# Tuning a minibinder against a Deinococcus protein

The target, a carboxymuconolactone decarboxylase family protein from Deinococcus (possibly one domain of it): MTPRLPYTQLAPAVFQALVQLEKATHALGLDEGLTELVRIRASQLNGCGYCLDLHSTNALKQGLTPRQVMALGAWREAGDLFSRAERAVLRLTDAVTLLPQQGVPDDVLAEMRLYWTDTQIVQWTLAIITINAWNRMGVTAGLHPTA

The starting minibinder, 69 residues long: SDDELVASLLDGPEFFEEVGPSIGYELLHQFYKDQLERIEEKYANSPDQELLDKARAAFAEVEELAAQQ

The two are predicted to dock like this:
Amino acid sequence: MTPRLPYTQLAPAVFQALVQLEKATHALGLDEGLTELVRIRASQLNGCGYCLDLHSTNALKQGLTPRQVMALGAWREAGDLFSRAERAVLRLTDAVTLLPQQGVPDDVLAEMRLYWTDTQIVQWTLAIITINAWNRMGVTAGLHPTA
Amino acid sequence: SDDELVASLLDGPEFFEEVGPSIGYELLHQFYKDQLERIEEKYANSPDQELLDKARAAFAEVEELAAQQ
């Protein structure tokens, strides 16, 4: 199925800019499993089916459980399926993704600081920004999961 | 620019291996395939084929990596 805007063909430099952002994010060395949870959660919030399919599949390959993937949409009510450090990152993911709703409140950052250094918080913020960029381009372009 | 996109194809094997899972192997492979086609068209009759040969070699490596997935 052809996307409504085949942007990788129409504007290759645009796609390459996103690839470079992804490479910079990858180089941060963040925990891969938690990064996939961030990607899935942001993709749920932004309604990006392409990204959701891709990163759900990746998460399972990386050893996250089907229970974790299926319950992620309700992570606040998922108990110990996610650690406290992971829940802090998921809370940051929601705030940064839904930025116009309440910004990033001070207590979100305070919770991150219980488990993560300020440098790591900046790094997680970049990872959240990066998946949001892919989500926005993918939805705009009309990308869908492949058969 | 086309020169920047050719440069990106030359780095393609590294990017494919490092971030292919994150972007999607199929999407990234198709992107590099399209870029090689553009380079082939642009440089088909160029008196200097060095850049085209490098692009072909880089894409061949991408193809080999894709076959492993």

The site is mostly helical. The binder's first helix runs past target V19, E22 and K23, while its second covers target P12 and F15.

Every structure and binding effect here comes from computation, with no experiment behind it. Each mutant is built on the best design so far, the incumbent, and compared with it. Mutations are always in the binder.

## 1. What does I39->V do?

Binder I39, in helix 2, has no steady contact with the target.

Result: Predicted affinity rises, and this mutant becomes the incumbent. Valine makes no steady contact either, so the contacts don't explain the gain.

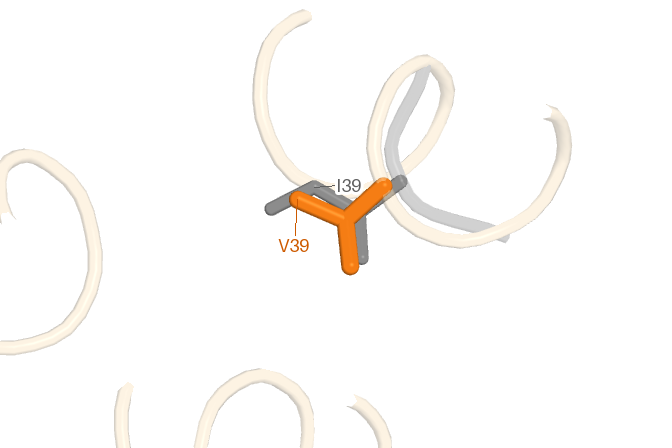
I39->V, with no target residue close enough to draw; close-ups show old side chains in gray, new ones in orange and target residues in blue. Here and below, any dashes link polar atoms that lie close in one sampled model; some don't hold up in repeat predictions, and the text doesn't count them.

## 2. How do L28->I, F31->Q and R38->K fare?

In helix 2, L28 and F31 rest on target F15, F31 also meets target P12, and R38 hydrogen-bonds to the target's Q9 backbone.

Result: Computed binding drops sharply, and no reliable binding mode emerges. Polar glutamine may suit this greasy patch poorly, though any of the three could be responsible.

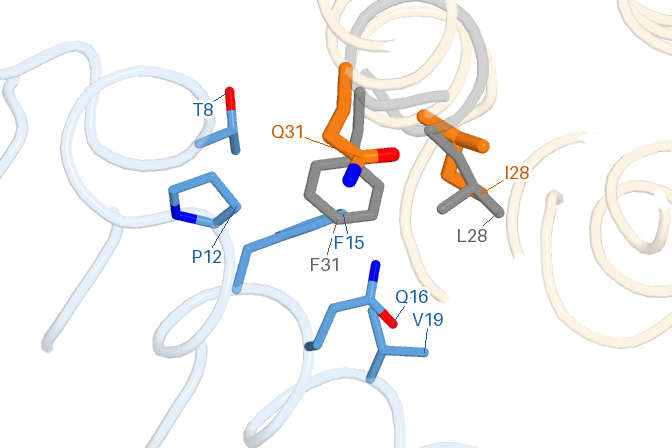
F31->Q and L28->I near target P12, F15 and Q16.

## 3. What about E14->K, V19->P and S22->Y?

In helix 1, E14 forms a salt bridge with target K23, and V19 lies against target E22, K23 and H26. S22 touches target E22 and hydrogen-bonds to target R39.

Result: The mutant badly underperforms in silico and cannot be placed with confidence. Charge reversal, a helix-disrupting proline and a bulky ring are all plausible causes.

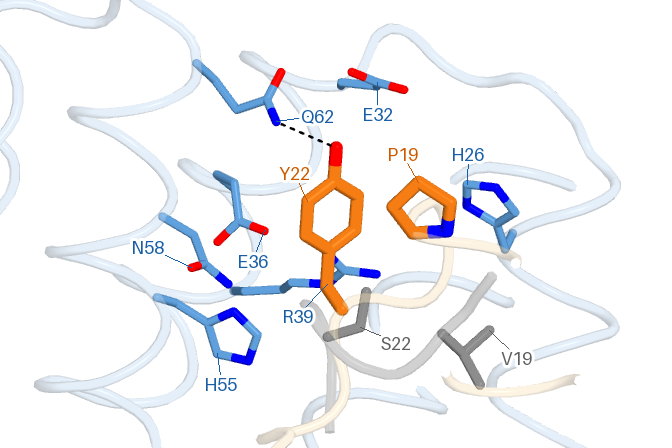
S22->Y and V19->P near target H26, R39 and H55.

## 4. What happens with R38->I?

Binder R38 hydrogen-bonds to the backbone of target Q9.

Result: Predicted affinity falls. Isoleucine makes no steady contact, although binder L5, S8 and Q35 gain some. The likely cost is the lost hydrogen bond, which a hydrocarbon side chain cannot supply.

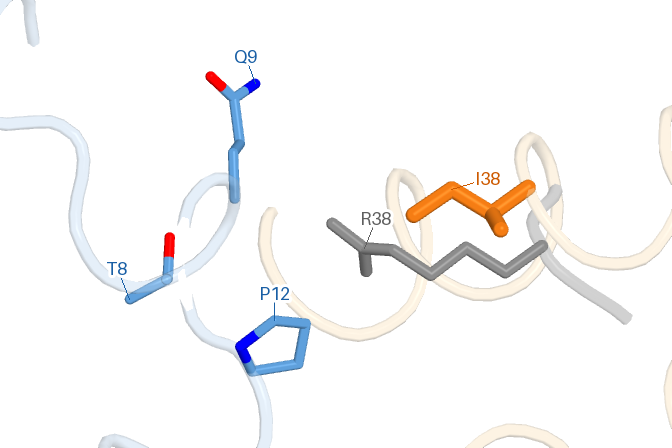
R38->I near target T8, Q9 and P12.

## 5. Where do E18->D, S22->D and L28->F lead?

Binder E18 pairs with target K23, S22 sits by target E22 and R39, and L28 leans on target F15.

Result: Computed binding goes down steeply. F28 still meets target F15, but the shorter D18 only grazes target K23 and H26. D22 forms a salt bridge with target R39 yet sits close to target E22 and E36, whose repulsion may outweigh it.

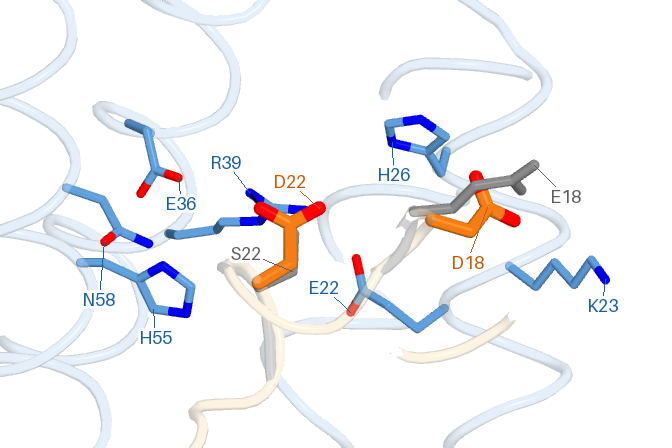
S22->D and E18->D near target E22, K23, E36 and R39.

## 6. What do L9->V and F15->H do?

In helix 1, L9 has no steady target contact, while F15 lies across target V19, Q20 and K23.

Result: The pair is expected to help and is carried forward. V9 stays clear of the target. H15 keeps contact with target V19 and K23 and hydrogen-bonds to the lysine, while binder E14 and E18 lose their salt bridges. A smaller ring may fit better, but neither mutation is tested alone.

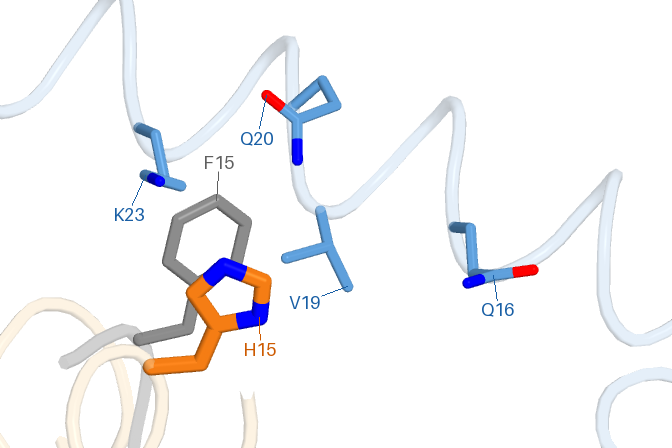
F15->H near target V19, Q20 and K23.

## 7. How do E14->S, F31->W and R38->I fare?

Binder E14 now just brushes target K23. F31 spans target T8, P12, F15 and Q16, and R38 reaches target Q9 and P12.

Result: Predicted affinity falls a long way. S14 and I38 make no steady contact, and W31 misses target P12. R38->I is already expected to hurt on its own, and the larger ring may add a poor fit.

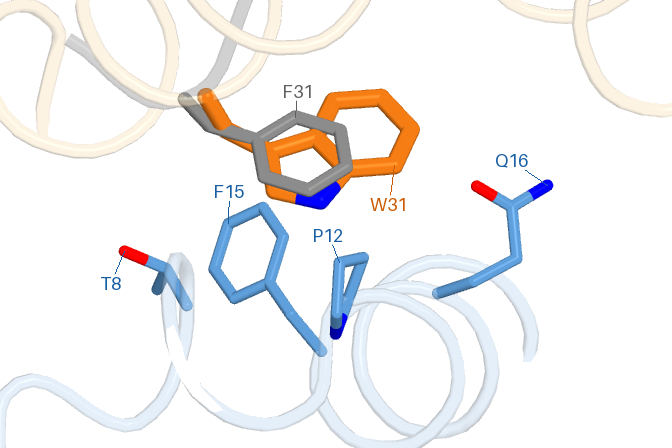
F31->W near target T8, P12, F15 and Q16.

## 8. What about E26->K, L27->A and F31->I?

In helix 2, E26 hydrogen-bonds to target T146, while L27 and F31 both press on target F15.

Result: The combination is expected to hurt a great deal. K26 bonds to the target's A147 backbone instead, A27 loses target F15, and I31 keeps only target T8 and F15. Shrinking two hydrophobic side chains probably leaves this patch underfilled.

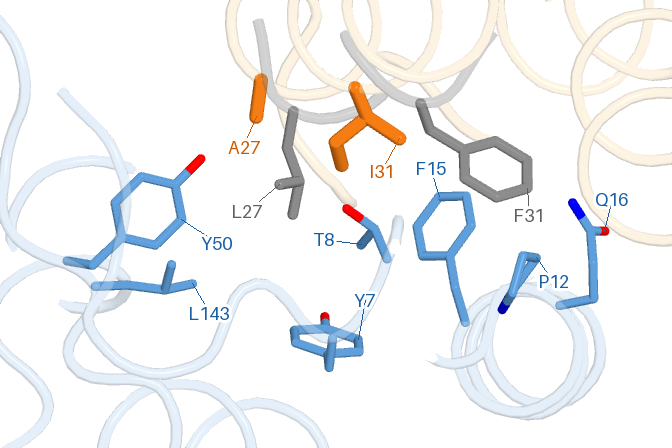
F31->I and L27->A near target T8, P12, F15 and Y50.

## 9. What happens with G24->S, E26->Q and L27->A?

Binder G24, in a loop, skims target Y50 and L54. E26 bonds to target T146, and L27 meets target F15.

Result: Computed binding goes down. S24 settles against target L54 and Q26 keeps the hydrogen bond, but A27 again falls short of target F15. Binder S22 and I23 also lose hydrogen bonds. Lost packing is one candidate, and losing glycine's flexibility is another.

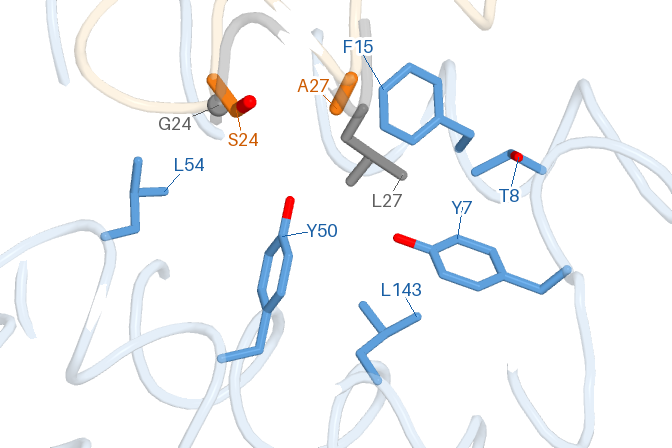
L27->A and G24->S near target F15, Y50 and L54.

## 10. What does S22->K do?

Binder S22 hydrogen-bonds to both target E22 and target R39.

Result: This mutant underperforms in silico. Lysine finds a salt bridge with target E32, but gives up both hydrogen bonds and brings positive charge close to target R39. With both charges nearby, the spot seems to favor a small, neutral hydroxyl.

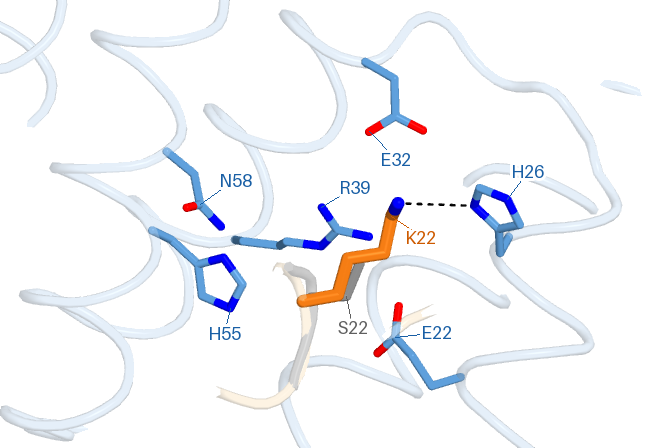
S22->K near target E22, E32 and R39.

## 11. Where do D2->K, H15->I and D34->N lead?

Binder D2, in a loop, has no steady target contact. H15 touches target V19 and hydrogen-bonds to target K23, and helix 2's D34 hardly reaches target Q9.

Result: Predicted affinity rises, giving a new incumbent. K2 makes no steady contact, I15 packs against target V19 and K23, and N34 rests on target Q9. Binder E14 regains its salt bridge. Histidine's hydrogen bond looks dispensable, though no single mutation can take the credit.

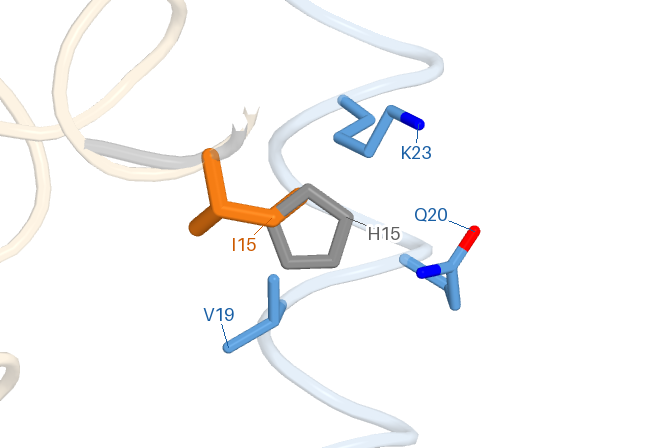
H15->I near target V19, Q20 and K23.

## 12. How do E26->L, L28->K and F31->L fare?

Binder E26 touches target T146, while L28 and F31 share target F15.

Result: Computed binding plunges, leaving no trustworthy model of the complex. Adding a charge and removing a ring beside target F15 may break up the hydrophobic cluster.

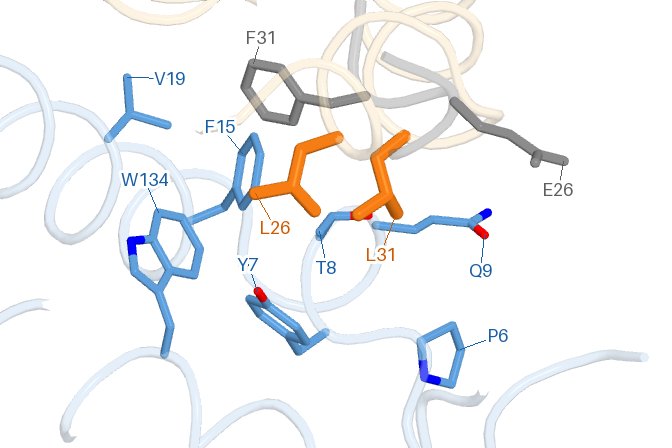
F31->L and E26->L, overlaid on the incumbent's pose, near target T8, F15 and W134.

## 13. What about S22->T, L27->H and R38->N?

Binder S22 bonds to target E22 and R39, L27 touches target T8 and F15, and R38 reaches target Q9 and P12.

Result: Predicted affinity falls. H27 keeps both contacts and adds target Y7, but T22 packs without hydrogen-bonding and N38 has no steady contact. The missing polar links may account for the drop.

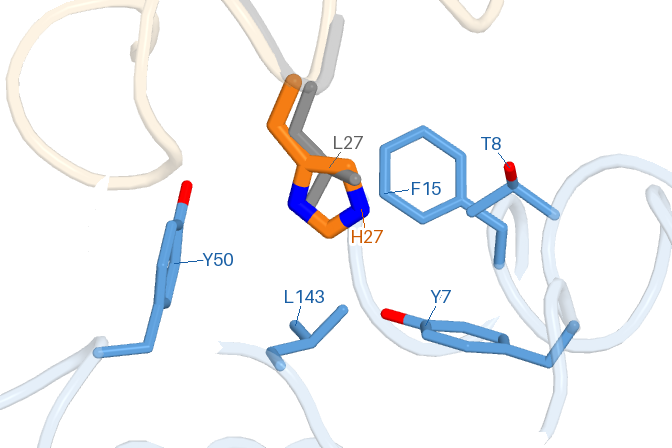
L27->H near target Y7, T8 and F15.

## 14. What do S8->N, I23->V and R38->T do?

In helix 1, S8 grazes target Q16. I23 nestles among target F15, V19, E22 and W134, its backbone bonded to target Y50. R38 holds target Q9 and P12.

Result: The trio is expected to hurt. N8 gains a hydrogen bond to target Q16, V23 loses target V19 and Y50, and T38 makes no steady contact. Given mutant 4, the arginine's removal is a natural suspect.

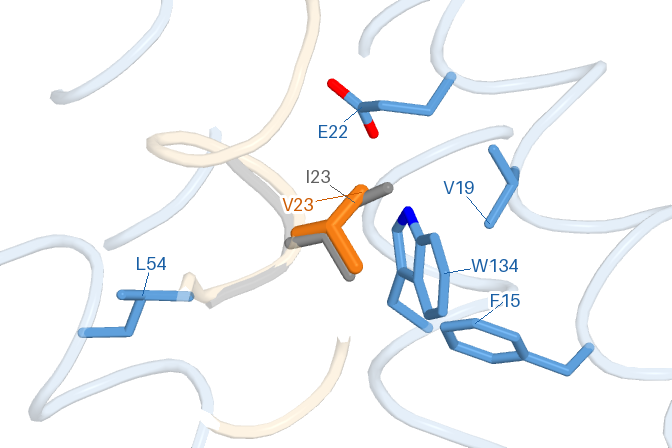
I23->V near target F15, V19, E22 and W134.

## 15. What happens with V19->A?

Binder V19 lies against target E22, K23 and H26.

Result: Computed binding goes down. Alanine only brushes target E22. Valine's two methyl groups probably supply useful packing, since even charged side chains have nonpolar stems to lean on.

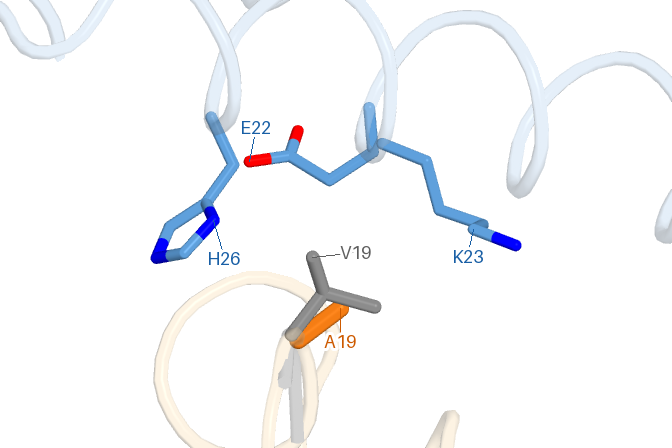
V19->A near target E22, K23 and H26.

## 16. Where do S8->T and I23->N lead?

Binder S8 is at the fringe by target Q16, while I23 fills the space among target F15, V19, E22 and W134.

Result: The mutant underperforms in silico by a wide margin. T8 hydrogen-bonds to target Q16, but N23 retains only target W134. A polar amide in this largely hydrophobic pocket is the likelier problem.

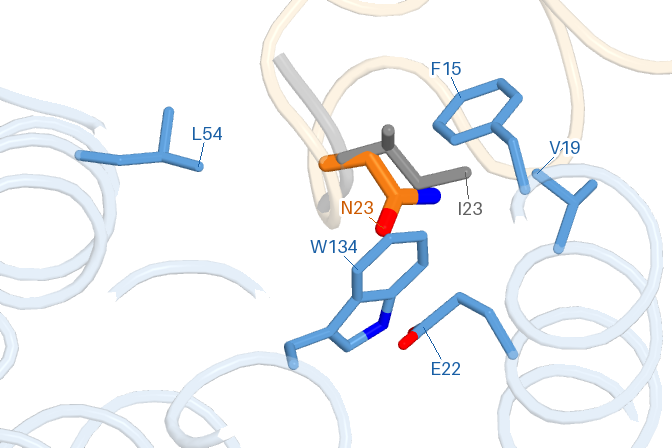
I23->N near target F15, V19 and W134.

## 17. What does N34->Q do?

Binder N34 rests on target Q9.

Result: Predicted affinity is essentially unchanged, so the incumbent stays. Glutamine keeps that contact and adds a hydrogen bond to the target's T8 backbone, while binder L27 loses touch with that residue. The two changes may cancel.

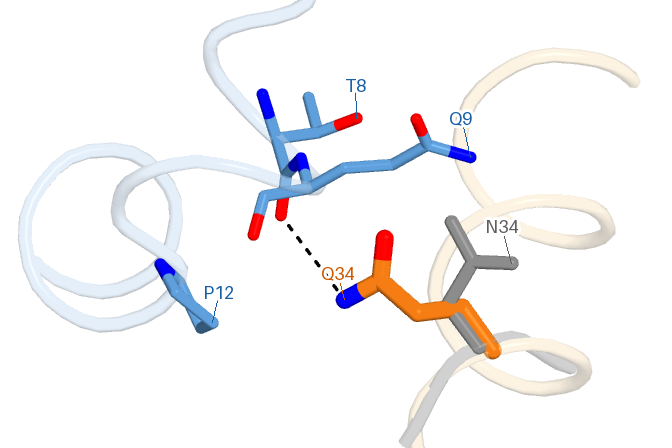
N34->Q near target T8, Q9 and P12.

## 18. How does I23->V fare alone?

Binder I23 contacts target F15, V19, E22 and W134, and its backbone bonds to target Y50.

Result: Computed binding holds about level, and isoleucine stays. Valine keeps target F15, E22 and W134, which seems sufficient even though binder S22 loses its bond to target R39. This points to the other mutations in mutant 14.

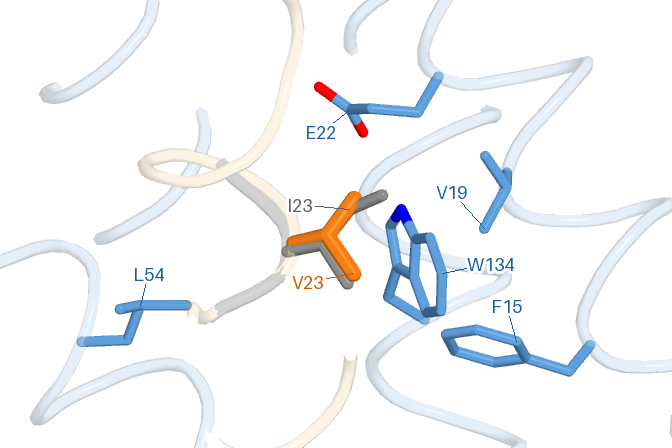
I23->V near target F15, E22 and W134.

## 19. What about I23->M?

Again the starting point is binder I23, in the pocket by target F15 and W134.

Result: Predicted affinity falls. Methionine keeps all four packing partners, but the target Y50 bond goes, along with binder E14's salt bridge and S22's links to target E22 and R39. Valine sheds some of these with no predicted cost, so the difference may be shape: a flexible chain replaces a compact, branched one.

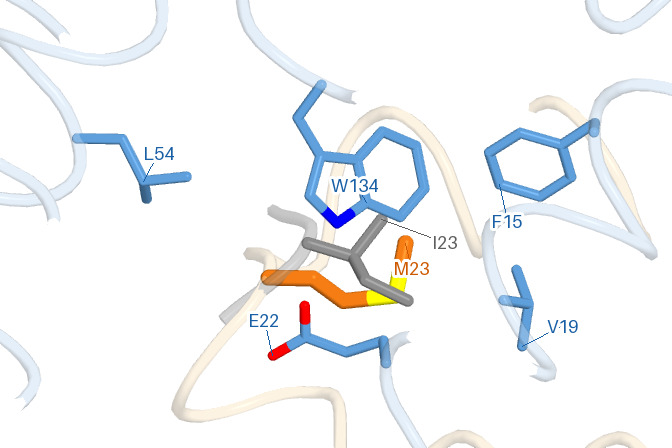
I23->M near target F15, V19, E22 and W134.

## What this target wants

The best design overall is mutant 11: SKDELVASVLDGPEIFEEVGPSIGYELLHQFYKNQLERVEEKYANSPDQELLDKARAAFAEVEELAAQQ

It carries D2->K, L9->V, F15->I, D34->N and I39->V. It far outperforms the start in silico, with a confidently modelled interface.

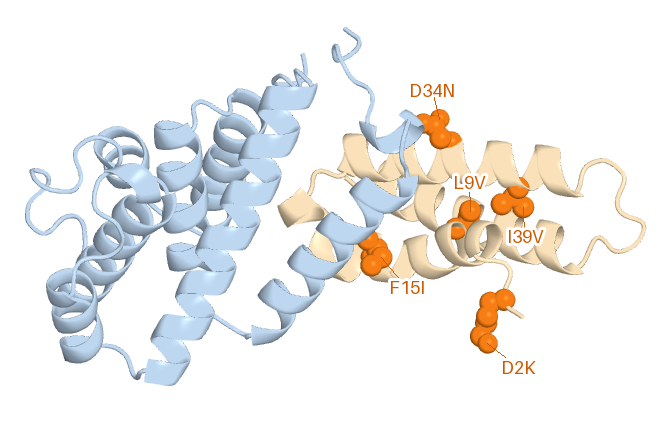
The final complex, with the target in pale blue, the binder in pale orange and side chains that differ from the start as orange spheres.

The predictions favor a hydrophobic cluster around target F15. Binder position 23 does best with isoleucine or valine. Binder L27, L28 and F31 complete the cluster and look worth keeping, although they are only ever changed in combinations.

Around it, the predictions favor binder V19 against target E22, K23 and H26, a small serine at 22 between target E22 and R39, and an arginine at 38 reaching the target's Q9 backbone. Isoleucine works at binder position 15, and either amide serves at 34.

They argue against shrinking binder V19, putting a charge at 22, replacing R38, or using methionine or a polar residue at 23. A new hydrogen bond or salt bridge is no guarantee of better computed binding, particularly when it displaces contacts that already fit.